# Nanobody mutations at a helical site on a staphylococcal DUF1659 protein

The site on this DUF1659 domain-containing protein from Staphylococcus asks a binder to handle two kinds of chemistry at close quarters. A single helix presents phenylalanine, isoleucine and leucine alongside arginines, threonines and acidic residues, and a largely polar loop lies next to it. A nanobody (VHH) has to cover the greasy surface while accommodating the charged and polar groups around it.

All structures and effects on binding described here are predicted by computation and have not been measured in a laboratory.

Target sequence: MNTKQVALILTQNIITPEGKTSKSTRKINQLNPDATNDDLRRFATIIETLTGEHYDQVEVVKTSIISM

Starting nanobody sequence: EVQLVESGGGLVQPGGSLRLSCAASGFTFSDYSMSWVRQAPGKGLEWIGTIFTGGSILYNPSLKSLVTISRDNSKNTLYLQMNSLRAEDTATYYCAALDATKPPRPPKGFDYWGQGTTVTVSS

In silico complex, binder last:
């Protein structure tokens, strides 16, 4: 497999005033496929710093070409 | 005493190129992830890219074709090469540092920020 694209999905769990949980997501596409998971975790902290958001979940989406 | 000092800003014509530098002192530069962030007049902060201690680089996808980030750990210096500049690239450009020796946990912000260098793209 050759990884072509990496995307990150950053999820906040937001507790409403009524006490219910709601989810909000931010997706960042076209990231460097050579980035390690540790790099991507640190990247998420950078986005938290710039946005003021707090992410409860960080997901990595990788798209690969499968050779025939 | 920790310092991050950006330089290389100034007035540049549209279509031009500019290389910014960020000189670091007072900390172990090679242990830090280094980022470039900019702020256009009247706008919020826009992340440009981050170079990690292992050498991988993440770029803002909307800027990826216009910028190149590099670092030289022997000189404690972070670089931003910008090409094909346009009026919308007018901004104050900051470097920022985040300690990469700590566990990747929810942050309290960047550890250090520079004061910024101003780039004006105008004919």
């Amino acid at each position: 497999m050759n990884t072509k694209q990496v995307a990150l999905i950053l999820t906040q769990n937001i507790i409403t005033p009524e006490g219910k949980t709601s989810k909000s997501t931010r997706k960042i596409n076209q990231l460097n496929p050579d980035a390690t998971n540790d790099d991507l975790r640190r990247f998420a902290t950078i986005i938290e710093t710039l946005t003021g958001e707090h992410y409860d979940q960080v997901e990595v989406v990788k798209t690969s070409i499968i050779s025939m | 005493e920790v310092q991050l000092v950006e330089s290389g800003g100034g007035l540049v014509q549209p279509g031009g190129s500019l290389r910014l530098s960020c000189a670091a002192s007072g900390f172990t530069f090679s242990d830090y992830s280094m980022s470039w962030v900019r702020q256009a007049p009247g706008k919020g902060l826009e992340w440009i890219g981050t170079i990690f201690t292992g050498g991988s680089i993440l770029y803002n996808p909307s800027l990826k074709s216009l910028v190149t980030i590099s670092r030289d750990n022997s000189k404690n210096t972070l670089y931003l090469q910008m090409n094909s500049l346009r009026a919308e690239d007018t901004a104050t450009y900051y470097c920022a540092a985040l300690d990469a020796t700590k566990p990747p946990r929810p942050p309290k912000g960047f550890d250090y920020w520079g004061q910024g260098t101003t780039v004006t793209v105008s004919s």

Residues are numbered sequentially along each chain, without an antibody numbering scheme. Target residues are always labelled as such, and all others belong to the nanobody. At the start, framework residues V37, L45 and W47 gather around target L50, CDR2 spans the loop and helix, and CDR3 runs along the helix from target R41 to T49. Each round mutates the parent, meaning the best design so far, and is judged against it.

## Round 1: P107E

P107 lies in CDR3 and has no lasting contact with the target. Glutamate here is expected to reduce affinity, so the starting design remains the parent. The variant cannot be placed reliably on the target, which leaves the cause uncertain. One possibility is repulsion between the new carboxylate and nearby target E48.

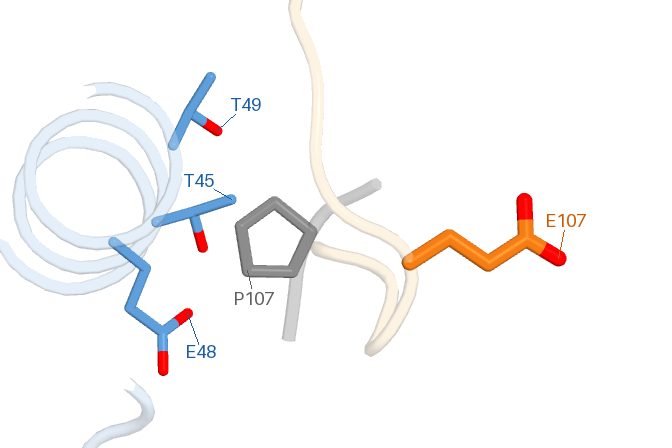
P107E beside target T45, E48 and T49, with the old side chain in gray, the new one in orange and target residues in blue. The close-ups each come from a single predicted structure, whose polar contacts are dashed; a bond that most other predictions lack is treated as absent in the text.

## Round 2: I57V

I57 in CDR2 hydrogen-bonds through its backbone to target N32, and valine shortens its side chain by one carbon. Predicted affinity falls, and isoleucine stays. No dependable model of the complex emerges. Valine could make the same backbone bond, so the known contact does not explain the loss.

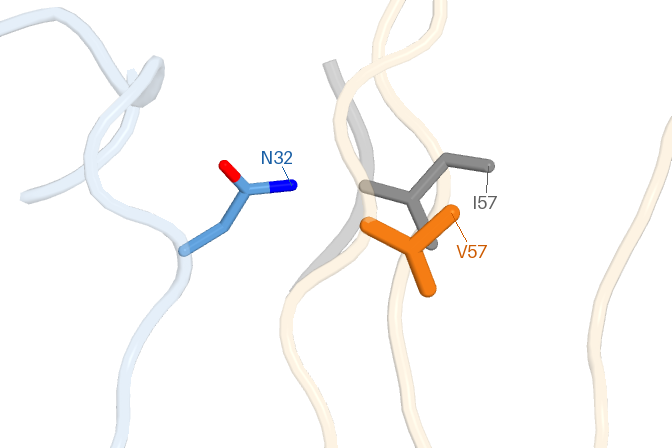
I57V shown with target N32.

## Round 3: L98Q

L98, near the start of CDR3, only grazes target R42, T45 and I46. Changing it to glutamine is expected to enhance affinity, and L98Q is carried forward.

Q98 rests against target R42 and hydrogen-bonds to target T45. Elsewhere, framework K64 gains a hydrogen bond to the backbone of target Q30, and W113 settles against target L50. An amide probably suits this polar stretch of helix because it can pair with groups that leucine can only cover.

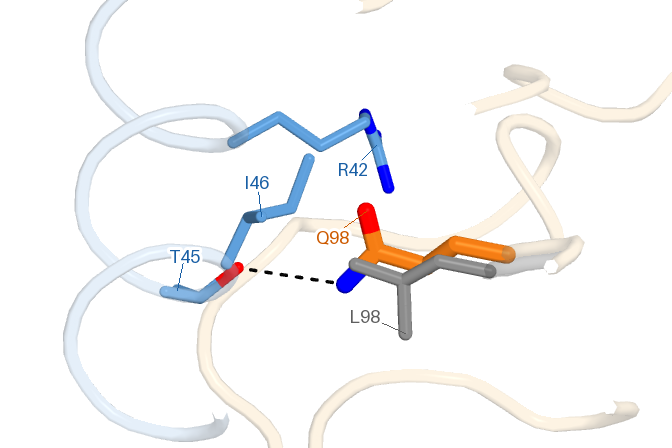
L98Q next to target R42, T45 and I46.

## Round 4: A100G

In the new parent, CDR3 residue A100 makes only glancing contact with target R42. Removing its methyl group leaves predicted affinity about the same, and the parent is retained. G100 forms a backbone hydrogen bond to target R42, which suggests that the main chain can serve this position without help from a side chain.

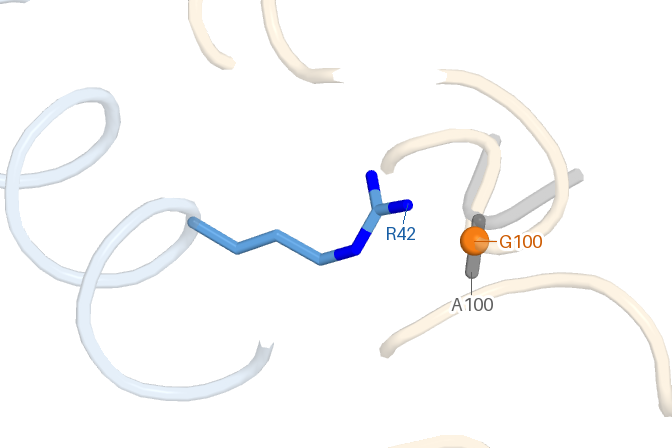
A100G alongside target R42.

## Round 5: G109Y

G109 in CDR3 makes a backbone hydrogen bond to target T49. Installing tyrosine is expected to reduce affinity, so glycine is kept.

Y109 lies against target T45, E48 and T49 and hydrogen-bonds to target E48. W47 also gains contact with target I46, and F110 with target T49. However, the original backbone bond disappears and W113 leaves target L50. The bulky ring may be forcing a rearrangement that costs more than the added contacts return.

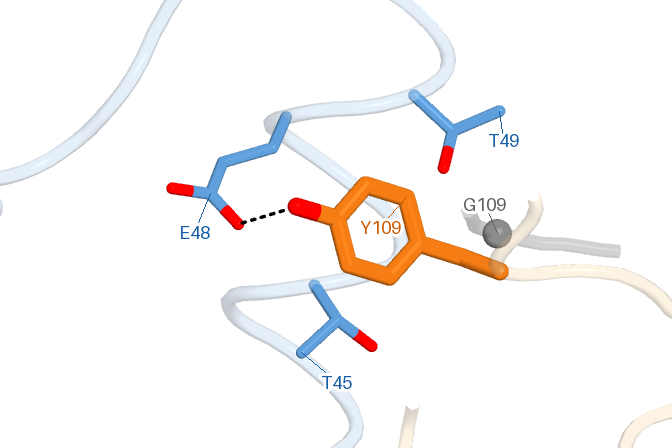
G109Y with target T45, E48 and T49.

## Round 6: S33K

S33 is a small CDR1 residue that just brushes target R42. With lysine in its place, expected affinity drops sharply, and the mutation is set aside. The variant has no trustworthy bound arrangement to inspect. A long, positive side chain could plausibly both crowd and repel target R42, on which several CDR3 contacts converge.

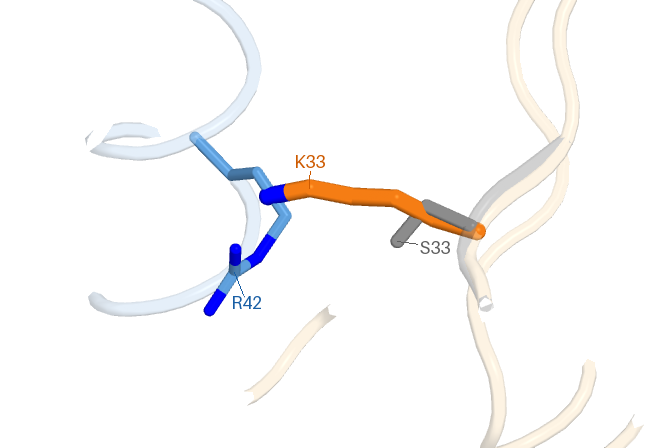
S33K overlaid on the parent's pose, near target R42.

## Round 7: R105S

R105 sits in CDR3 without engaging the target consistently. The swap to serine is expected to have little effect on affinity, and the parent stands. S105 finds no regular partner either, so neither the length nor the charge of arginine appears important to this interface.

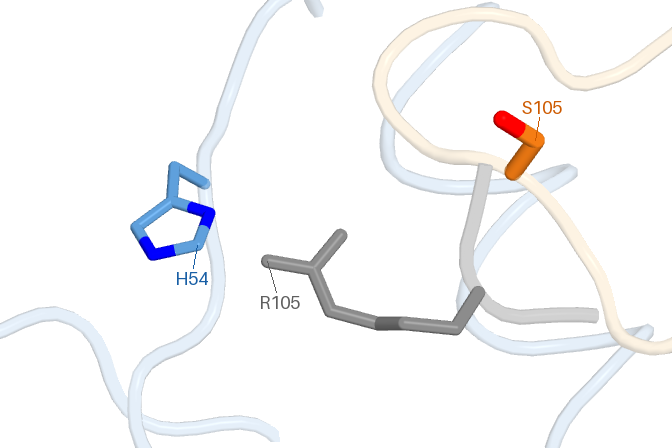
R105S shown with target H54.

## Round 8: F52K

The ring of F52 in CDR2 leans on target D39 and R42. Lysine is expected to reduce affinity greatly, and F52 is retained. The modelled complex is too uncertain to assign new contacts. Although lysine could in principle pair with target D39, it gives up a flat, nonpolar surface and brings positive charge near target R42, and either change may contribute.

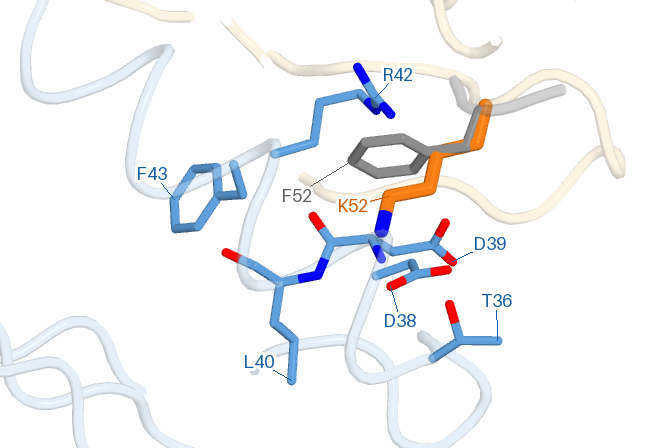
F52K overlaid on the parent's pose, among target T36, D38, D39, L40, R42 and F43.

## Round 9: P104S

P104 in CDR3 sits against target R41 and R42. Serine makes no appreciable difference to predicted affinity and is not adopted. S104 still touches target R42 and adds a hydrogen bond to target T45, while P106 reaches target H54. These gains may simply offset the lost contact with target R41 and the lost rigidity of proline.

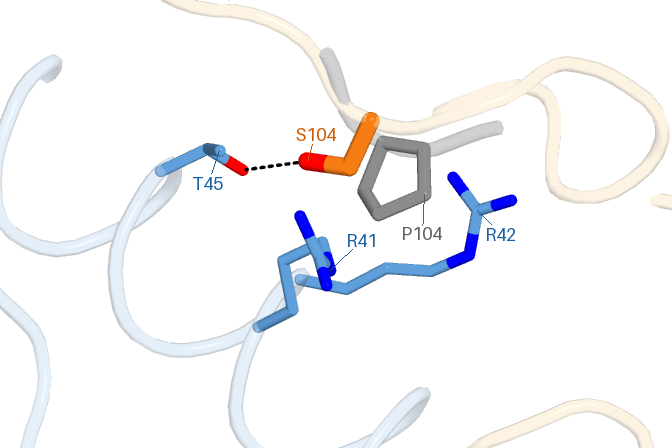
P104S beside target R41, R42 and T45.

## Round 10: S56V

S56 in CDR2 hydrogen-bonds to target D39. Valine, which is branched and nonpolar, is expected to enhance affinity, and S56V joins L98Q in the parent.

V56 gives up that bond and nestles against target N32, D34 and A35 in the loop before the helix. An exposed hydrogen bond is often worth little because water competes for both partners. A close fit against the loop probably offers more, since even polar residues have carbon atoms to pack against.

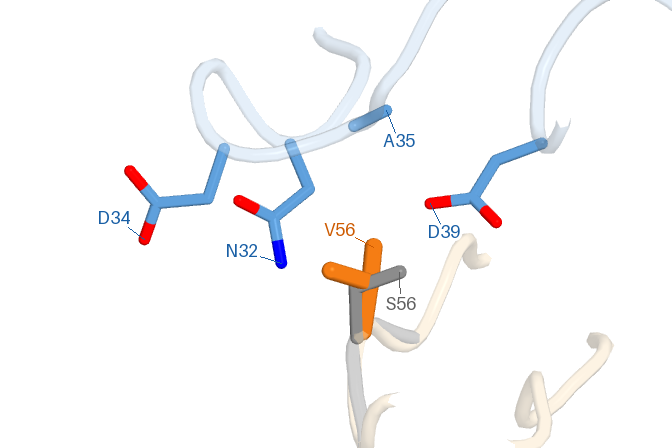
S56V with target N32, D34, A35 and D39.

## Round 11: F52H

In the current parent, F52 rests on target D39. Histidine keeps an aromatic ring but makes it smaller and polar. A large loss of affinity is predicted, so phenylalanine stays.

H52 contacts target D39 and R42 and hydrogen-bonds to the backbone of target D39, while A100 gains packing against target R42. These contacts alone do not account for the loss. Stripping water from the polar ring may cost more than the new bond repays.

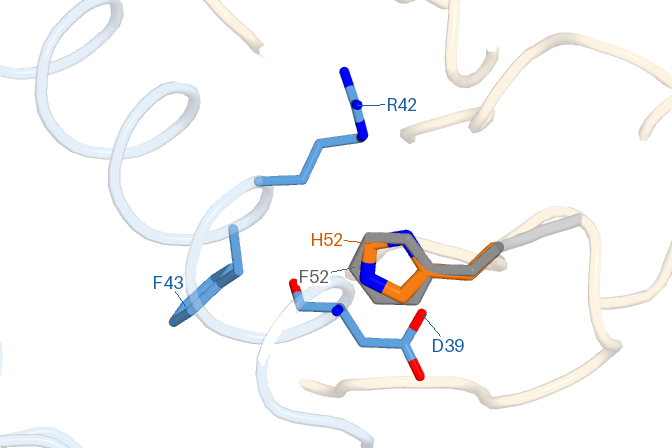
F52H near target D39, R42 and F43.

## Round 12: L58A

L58 in CDR2 bridges the loop and helix, touching target L31, N32 and F43. Cutting it back to alanine is expected to reduce affinity severely, and the parent keeps leucine. No reliable placement is found for the variant. A methyl group probably cannot reach the hydrophobic side chains of target L31 and F43, leaving a gap where leucine fits.

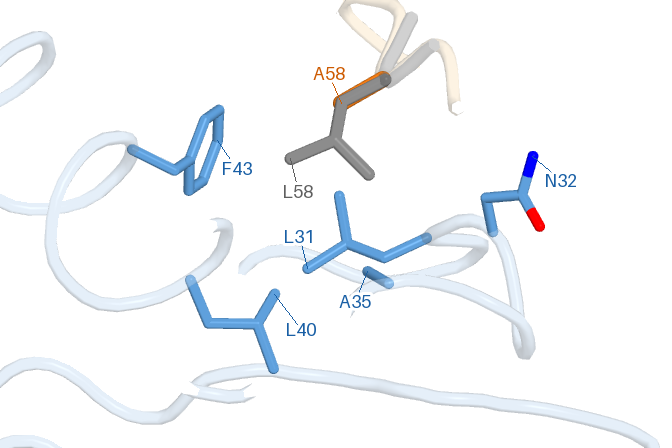
L58A among target L31, N32, A35, L40 and F43.

## Round 13: Q98D

Q98 lies against target R42 and hydrogen-bonds to target T45. With the shorter, negatively charged aspartate, predicted affinity is essentially level, so glutamine remains.

D98 keeps the packing and forms a salt bridge with target R42, but lacks the bond to target T45. P106 also comes against target E48. One polar interaction seems to substitute for another. Together with round 3, this suggests that the position benefits from a polar partner for the helix, whether charged or neutral.

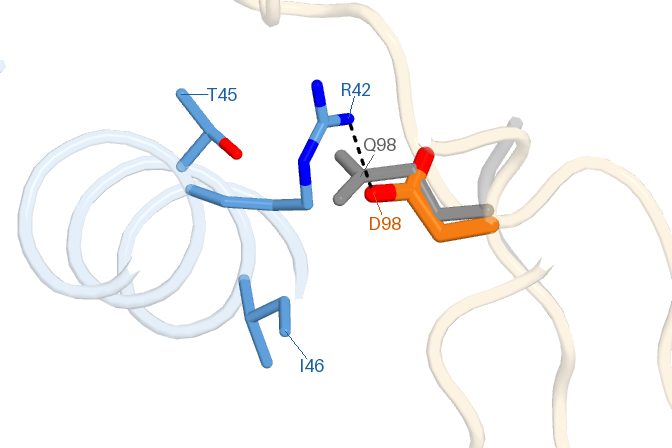
Q98D next to target R42, T45 and I46.

## Round 14: P106A

P106 in CDR3 makes only marginal contact with target E48. Alanine is expected to leave affinity much as it is, and the parent does not change. A106 merely skims target T45 and E48, consistent with a peripheral position where the proline ring contributes little.

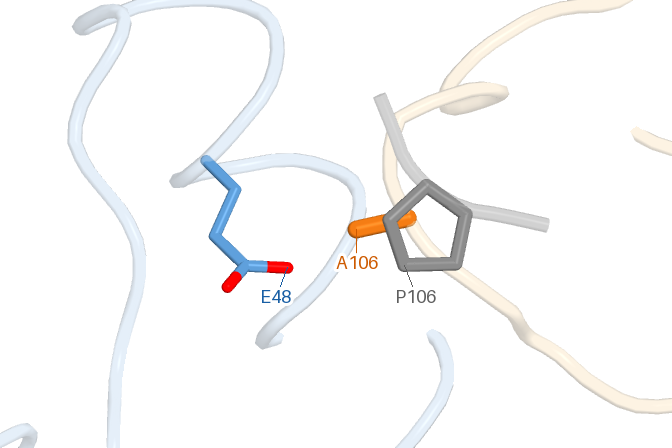
P106A alongside target E48.

## Round 15: P104S

This mutation is now made in the parent carrying S56V, where P104 contacts target R42 and T45. Expected affinity again holds steady, and proline is kept. This time S104 simply rests against target T45, without the hydrogen bond modelled in round 9. Similar outcomes with different contacts suggest that little depends on the exact interactions here.

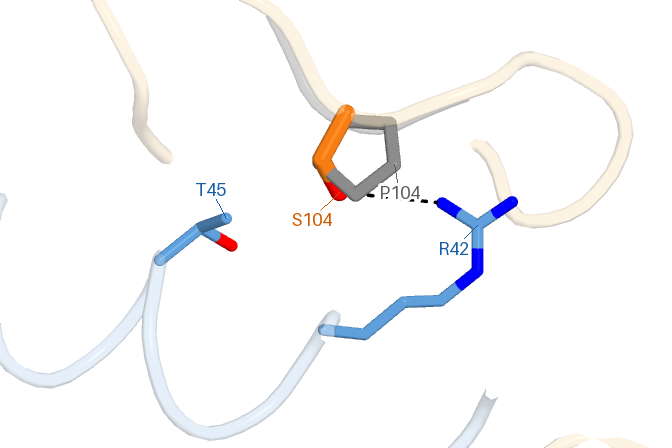
P104S beside target R42 and T45.

## Round 16: P107G

P107 now lies just within reach of target T49. Replacing it with glycine is expected to enhance affinity, and the parent becomes S56V/L98Q/P107G.

The backbone of G107 hydrogen-bonds to target E48 and T49, and A100 gains packing against target R42. Proline restricts the main chain and has no amide hydrogen to donate, so its removal likely lets CDR3 meet the end of the helix. Glutamate also lifts those limits in round 1, but its charge may outweigh the benefit.

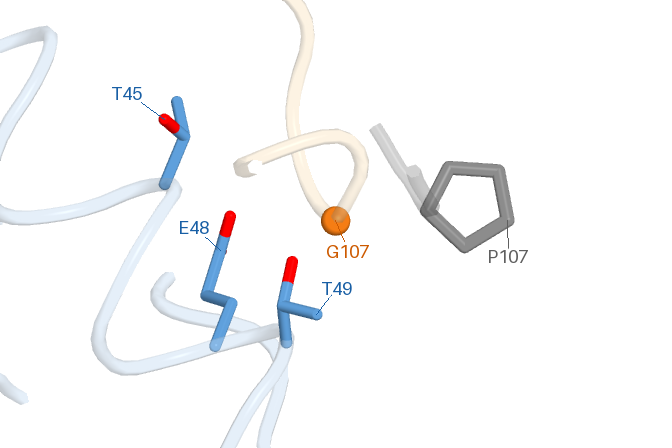
P107G with target T45, E48 and T49.

## Round 17: G107N

G107 holds target E48 and T49 through backbone hydrogen bonds. Asparagine brings no clear change in predicted affinity, so glycine stays.

N107 preserves those bonds, lies against target E48, and adds hydrogen bonds to target H54 and the backbone of target E53. The additions may be too exposed to pay off. What glycine and asparagine share, an available backbone and no negative charge, is probably what counts.

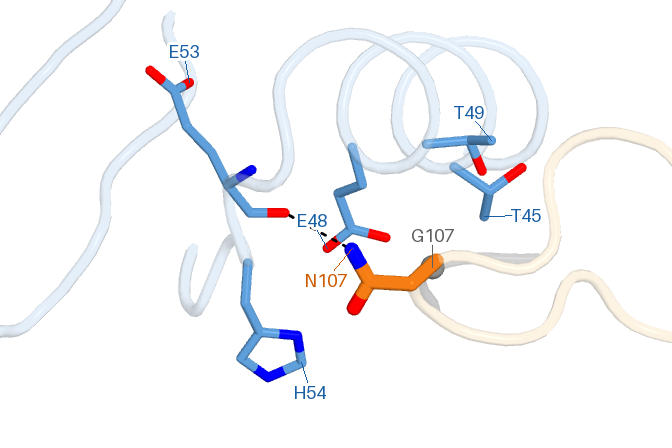
G107N among target T45, E48, T49, E53 and H54.

## Round 18: A100S

A100 now both packs against target R42 and bonds to it through the backbone. Adding a hydroxyl is expected to be about neutral for affinity, and alanine is retained. S100 keeps both interactions, although neighboring D99 loses its backbone bond to target R42. As in round 4, the position appears to tolerate different small residues.

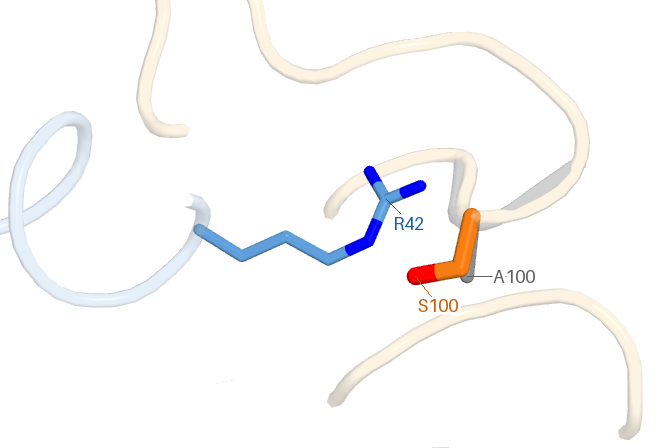
A100S shown with target R42.

## Round 19: F52N

F52 still lies against target D39, and asparagine replaces its ring with a small amide. The mutation is expected to reduce affinity and is not carried forward.

N52 touches and hydrogen-bonds to target D39, but V56 loses its packing with target N32, as does A100 with target R42. Lysine, histidine and asparagine are all more polar than phenylalanine, and all fall short. This suggests that a broad, nonpolar ring matters more here than a hydrogen bond, perhaps partly by keeping its neighbors seated.

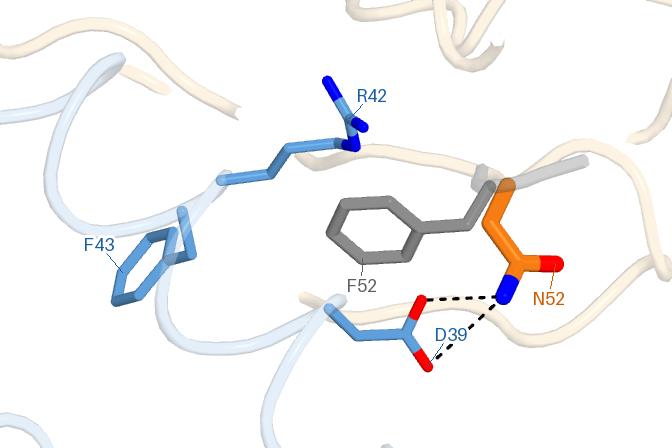
F52N near target D39, R42 and F43.

## The final design

The best design overall is S56V/L98Q/P107G, from round 16. Together these mutations are expected to enhance affinity greatly over the start, and the interface is modelled with confidence.

Final nanobody sequence: EVQLVESGGGLVQPGGSLRLSCAASGFTFSDYSMSWVRQAPGKGLEWIGTIFTGGVILYNPSLKSLVTISRDNSKNTLYLQMNSLRAEDTATYYCAAQDATKPPRPGKGFDYWGQGTTVTVSS

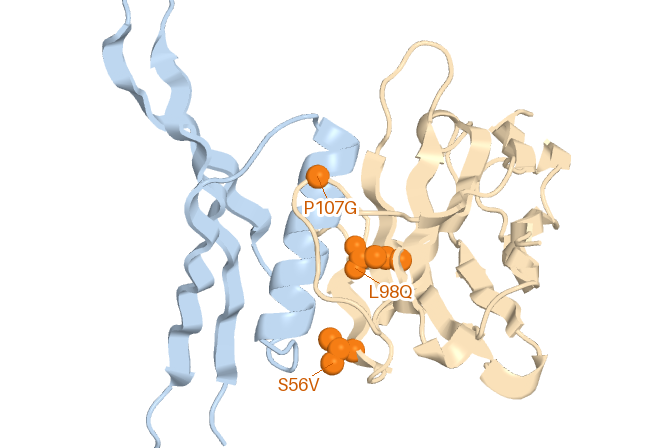
The whole final complex, with the target in pale blue, the nanobody in pale orange and the side chains that differ from the start as orange spheres.

## What this target wants from a binder

The predictions favor hydrophobic cover over target F43, I46 and L50. V37, L45, W47, F110 and W113 surround target L50, while T50 and F110 meet target I46, though none of these nanobody positions is tested by mutation. In CDR2, the preferred set is phenylalanine at 52, a compact nonpolar residue such as valine at 56, isoleucine at 57, and leucine at 58 to span target L31 and F43.

Along the polar part of the helix, the models favor a polar side chain at 98, either glutamine or aspartate, and extensive use of the CDR3 backbone. The main chain at 99, 100 and 102 bonds to target R42, and at 107 and 109 it engages the helix end around target E48 and T49. Glycine or asparagine suits 107, and glycine is preferred to tyrosine at 109. Positions 100, 104, 105 and 106 accept the small residues tried.

The predictions argue against lysine at 33, polar or positive replacements at 52, shorter side chains at 57 or 58, glutamate or proline at 107, and a bulky ring at 109. Extra hydrogen bonds do not by themselves raise expected affinity, particularly when they come at the expense of nonpolar packing or an existing backbone bond.